User: How does a nanobody grip a site that mixes charged side chains, exposed backbone and greasy helix surface? The target is the archaeal UPF0235 protein HA254_00105, or possibly one domain of it.

Target: MVIDSQNAELDLEIIANSREFGIAGFNPWTNALRVKVKAKPLKGEANREILNGLAEIFGRKTEIIRGEKNRKKRILVKGISWPELKKLIQAIQKT

Starting nanobody: QVQLVESGGGLVQPGRSLRLSCAASGYSIRRFYKAWYRQAPGKQRELVASIYINSLTYYADSVKGRFTISRDNGKNTVYLQMNSLKPEDTAVYYCNVGGDRYWGQGTQVTVSS

Expert: It has to pair charges and cover nonpolar patches without burying unpartnered polar groups. All structures and binding effects here are computed, not measured, and may be mistaken. Numbering is sequential along each chain, not by an antibody scheme. Each round mutates the template, the best binder so far.

User: The first round is Y33L with L56I. In CDR1, Y33 packs on target F58 and G59 and forms a backbone-to-backbone hydrogen bond with target E56. In CDR2, L56 grazes target L88. Would the complex be more or less stable?

Expert: Less stable, as predicted, with no reliable pose. Leucine may replace the flat ring poorly, but either mutation could be responsible.

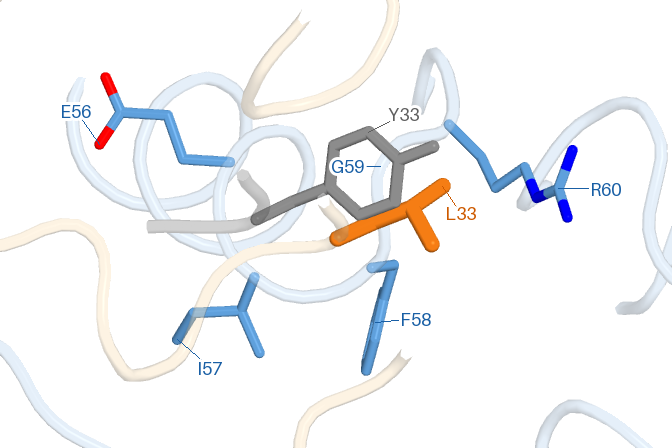
Y33L near target E56, F58 and G59, with the old side chain gray, the new one orange and the target blue. Dashes in these pictures mark polar contacts in a single prediction; a bond that most other predictions lack is treated as absent in the text.

User: CDR1's F32 rests against target E56. Is F32Y a gain or a loss?

Expert: A predicted loss, and the placement becomes uncertain. The added hydroxyl may lack room or a partner.

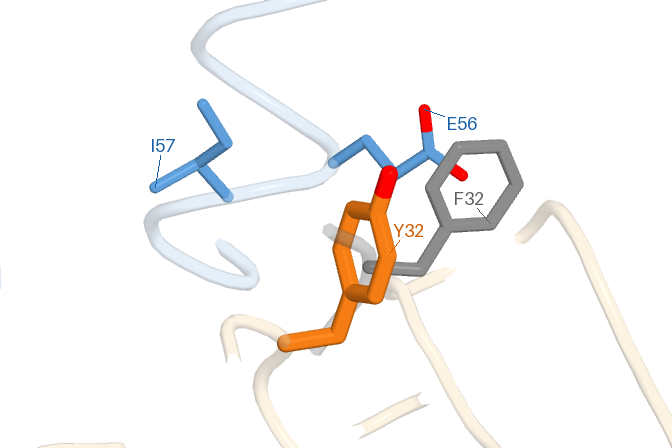
F32Y beside target E56 and I57.

User: Next, F32H with N54F. Besides F32's contact, this involves CDR2's N54, which hydrogen-bonds to target A91's backbone and packs on target I92 and T95. Would this outcompete the template?

Expert: No, it is expected to lose. No clear pose emerges to separate the effects of a polar ring at 32 and bulk at 54.

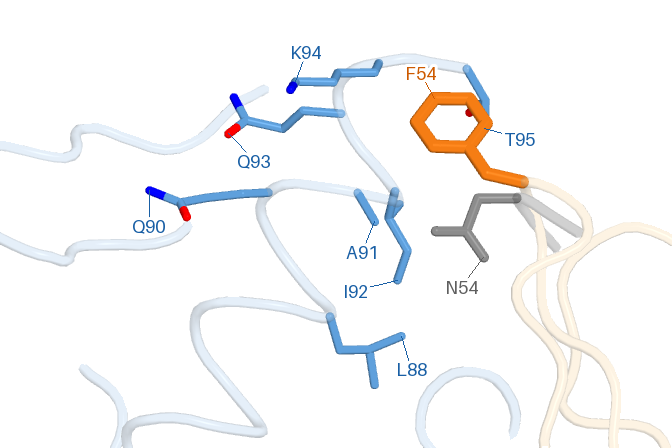
N54F overlaid on the template's pose, near target A91, I92 and T95.

User: Suppose those same residues change by F32Y and N54D. An upgrade?

Expert: A predicted downgrade, without a dependable pose. Aspartate cannot donate a side-chain hydrogen bond to a carbonyl, but F32Y already loses alone, so this says little about N54D.

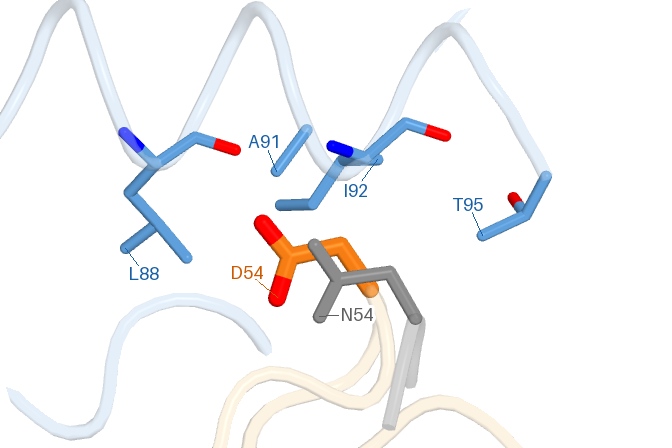
N54D overlaid on the template's pose, near target A91, I92 and T95.

User: CDR1's R31 forms a salt bridge with target E56 and packs on target I57. Claim: R31G binds better. Agree?

Expert: Disagree; it is modelled as worse and has no settled position. Glycine offers neither charge nor packing, which this template probably needs here.

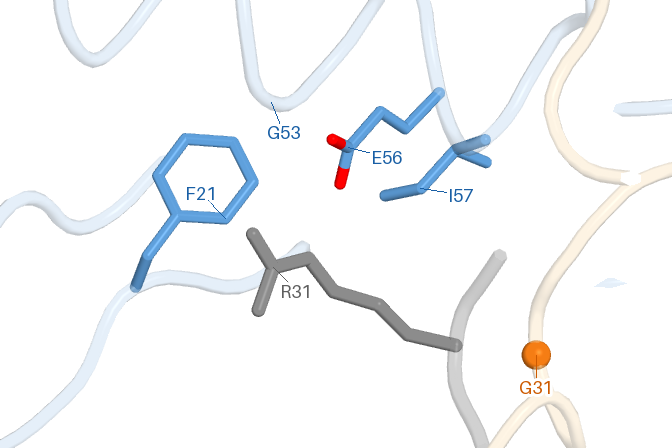
R31G near target E56 and I57.

User: Take R31Y, at that salt bridge, with I53Y, where CDR2's isoleucine touches target I92. More or less stable?

Expert: Less stable in the prediction, which cannot place the binder firmly. Lost charge or crowding by either ring could explain it.

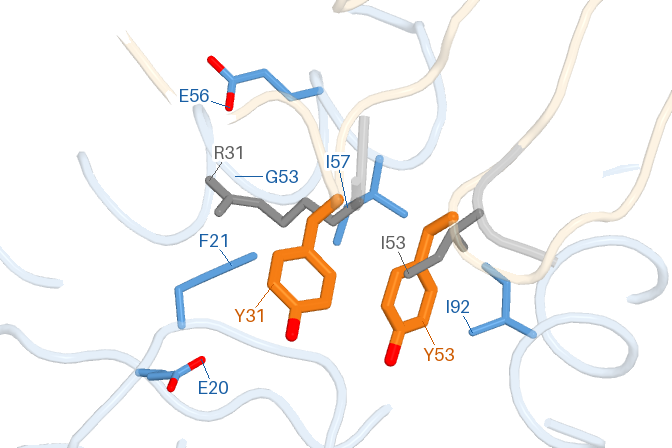
R31Y and I53Y with target E56, I57 and I92.

User: Is F32H alone, replacing the phenyl ring against target E56, a gain or a loss?

Expert: A computed loss, with no trustworthy pose. Together with F32Y, this suggests the spot dislikes polar rings.

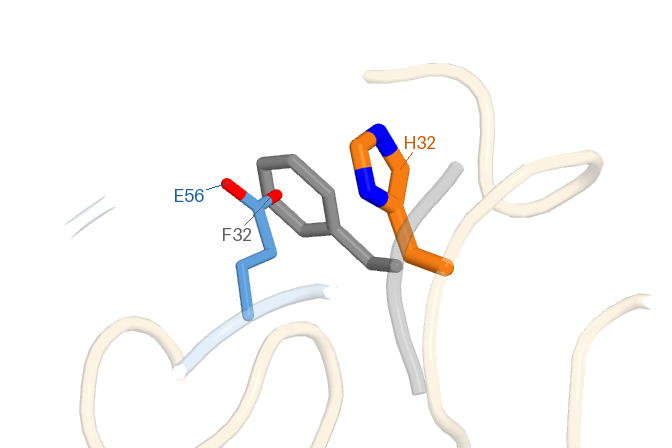
F32H beside target E56.

User: Now Y33E with D100E. Y33 lies on target F58 and G59, and CDR3's D100 forms a salt bridge with target K61. Would this outcompete the template?

Expert: No, it is predicted to lose, and its docking is unresolved. An acid near target E56 may be repelled, though the longer side chain at 100 could also matter.

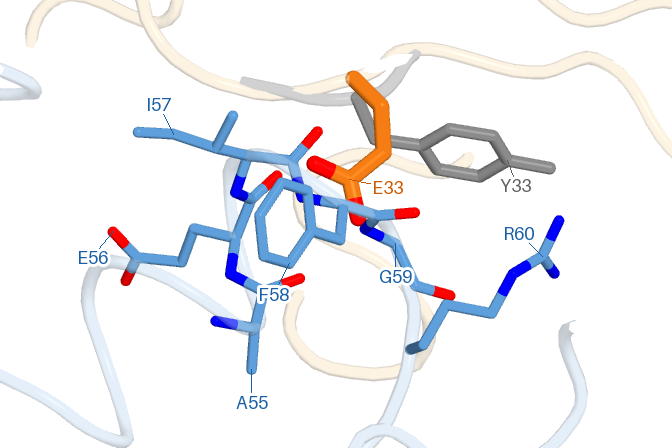
Y33E overlaid on the template's pose, near target E56, F58 and G59.

User: Suppose we combine Y27R and F32M. CDR1's Y27 has no steady contact, while F32 packs on target E56. An upgrade?

Expert: Yes, a predicted upgrade, and both carry forward. R27 forms a salt bridge with target E56, and M32 keeps the packing. Binder R31 lets go of target E56 and I57, while CDR3's R101 gains contact with target N52. The new charge pairing or methionine's flexibility may help; their shares are unknown.

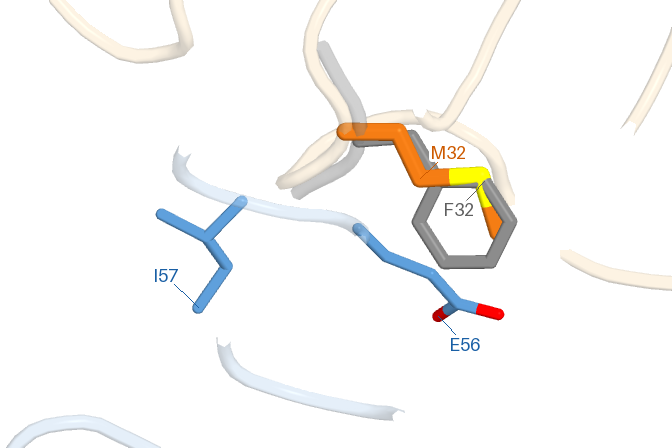
F32M beside target E56 and I57.

User: I53 packs on target I92, and S55 makes no lasting contact. Claim: I53V with S55D binds better. Agree?

Expert: Agree, according to the prediction, so both join the template. V53 still touches target I92 and D55 has no regular partner, so the contacts leave the gain unexplained.

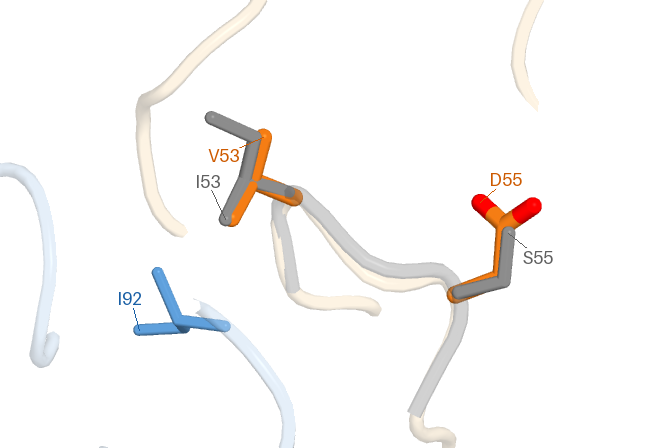
I53V and S55D with target I92.

User: Y33 now packs on target G59 and keeps its backbone bond to target E56. With Y33F, is the complex more or less stable?

Expert: About equally stable, as modelled, so Y33 stays. Phenylalanine preserves both contacts, suggesting the hydroxyl is dispensable.

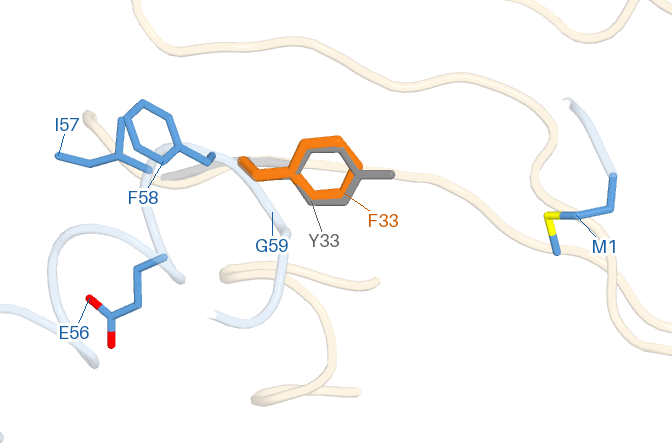
Y33F near target E56 and G59.

User: R27 pairs with target E56, which CDR3's Y102 only brushes. Is R27G with Y102S a gain or a loss?

Expert: A large predicted loss. Neither replacement holds a contact, although binder R101 gains a hydrogen bond to target N52. The missing salt bridge is the likelier cause, but is not tested alone.

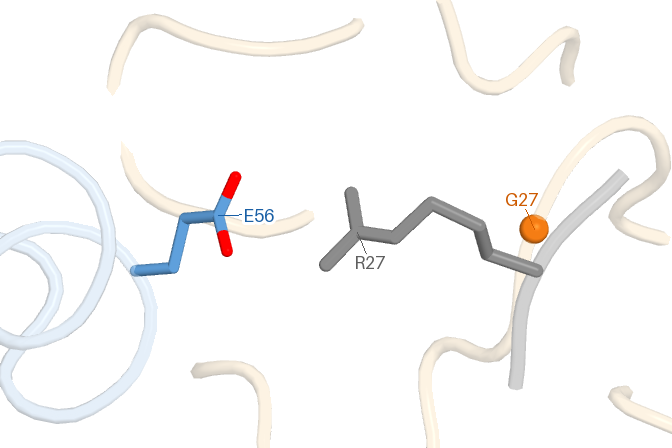
R27G near target E56.

User: Consider R31F with G98D. R31 now leans on target I57, and CDR3's G98 skims target A55 and E56. Would this outcompete the template?

Expert: No, it is expected to lose heavily, with no credible pose. Aspartate may bring bulk and like charge too near target E56, and the ring at 31 may also fit badly.

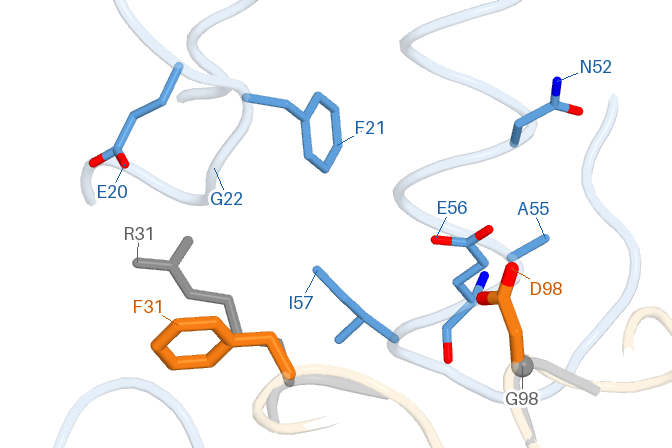
R31F and G98D overlaid on the template's pose, near target A55, E56 and I57.

User: Suppose N54D comes with Y58S. N54 now packs on target A91 and I92, and binder Y58 on target M1 and V2. An upgrade?

Expert: No, a computed downgrade. D54 touches target A91 and T95, while S58 has no steady contact. Losing the ring's packing plausibly hurts, as might the new charge.

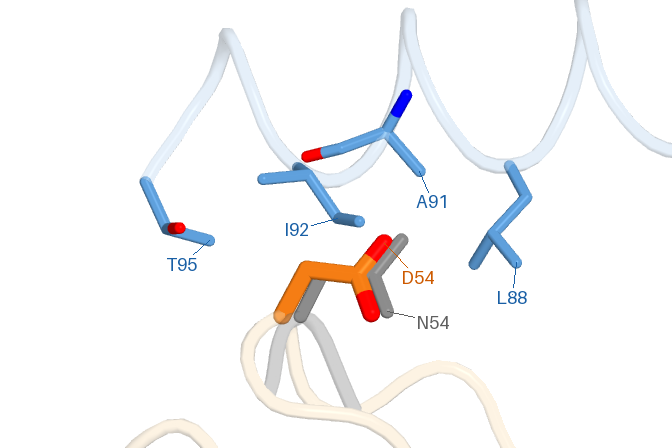
N54D near target A91, I92 and T95.

User: Claim: N54G alone, removing the side chain that meets target A91 and I92, binds better. Agree?

Expert: Agree; predicted binding improves, and G54 enters the template. It only grazes target A91 and T95, but binder L56 now packs on target K87 and L88, and binder R31 hydrogen-bonds to target F21's backbone. Glycine's small size or backbone freedom may let the binder seat better.

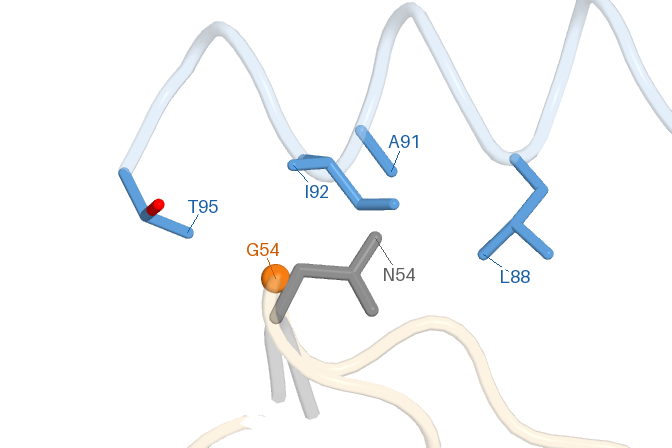
N54G near target A91 and T95.

User: Take L56D with Y102R. L56 sits on target K87 and L88, and Y102 lightly touches target E56. More or less stable?

Expert: Far less stable in the prediction, with no convincing pose. Both new charges look complementary to nearby ones, but aspartate probably cannot replace leucine's nonpolar packing. Y102R may share the blame.

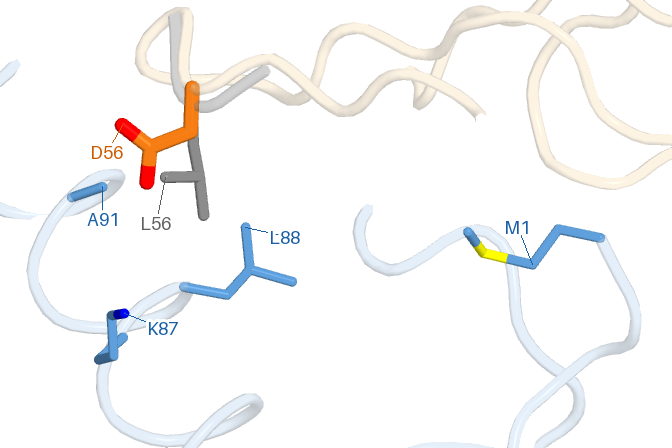
L56D near target K87 and L88.

User: R31 bonds to target F21's backbone, and CDR3's G99 just reaches target G59. Is R31Y with G99A a gain or a loss?

Expert: A large modelled loss. Y31 gives up that bond and merely brushes target I57. A99 packs on target G59, and binder Y52 loses its hydrogen bond to target R60. The missing arginine may matter, or the added methyl may nudge the binder aside.

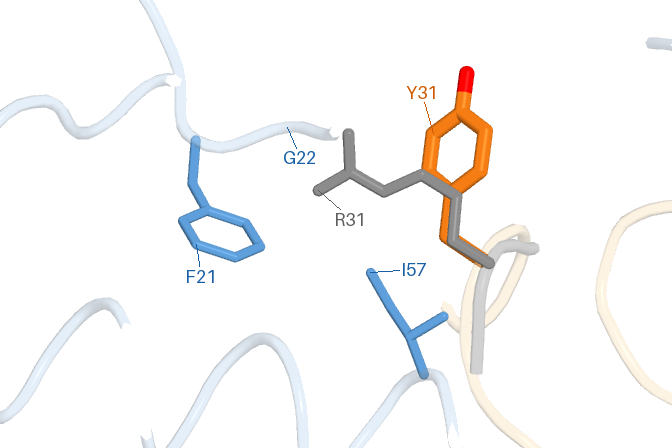
R31Y near target F21 and I57.

User: G54 grazes target A91 and T95, and L56 packs on target K87 and L88. Would G54R with L56I outcompete the template?

Expert: No, it is predicted to lose. R54 packs on target I92, K94 and T95, but I56 shifts to target A91, and binder Y58 loses its hydrogen bond to target E84. The new contacts may come at the cost of displacing CDR2.

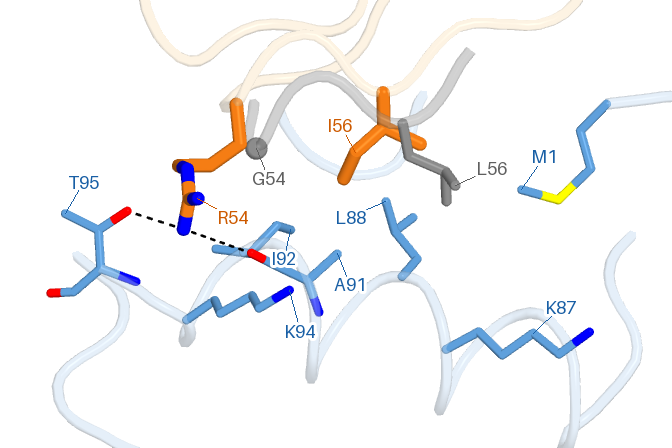
G54R and L56I near target K87, L88, A91, I92, K94 and T95.

User: Which design is best overall?

Expert: The template carrying Y27R, F32M, I53V, N54G and S55D. It is predicted to bind far better than the start, with a confidently modelled interface.

Final nanobody: QVQLVESGGGLVQPGRSLRLSCAASGRSIRRMYKAWYRQAPGKQRELVASIYVGDLTYYADSVKGRFTISRDNGKNTVYLQMNSLKPEDTAVYYCNVGGDRYWGQGTQVTVSS

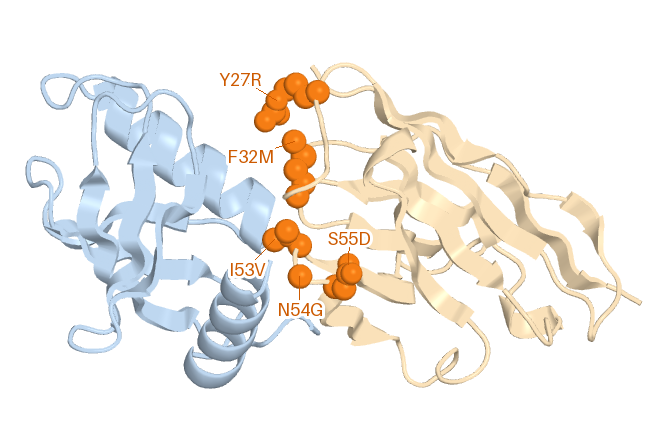
The final complex, with the target pale blue, the binder pale orange and side chains that differ from the start as orange spheres.

User: What does this target want from a binder?

Expert: The predictions favor surrounding target E56 with arginines at binder positions 27 and 101, flexible nonpolar methionine at 32, and a backbone hydrogen bond from 33, where tyrosine or phenylalanine serves. They also favor keeping arginine at 31, which reaches target F21's backbone.

In CDR2, they favor nonpolar packing: binder Y52 on target M1, F58 and L88, V53 on target I92, L56 on target K87 and L88, and Y58 on target M1. The two tyrosines add hydrogen bonds to target R60 and E84, respectively, and glycine is preferred at 54.

They disfavor polar rings at 32 and removing the side chain at 31. Less certainly, since these mutations come in pairs, they disfavor losing the arginine at 27, rings at 31, bulk at 54, acids at 33, 56 or 98, and enlarging the glycine at 99.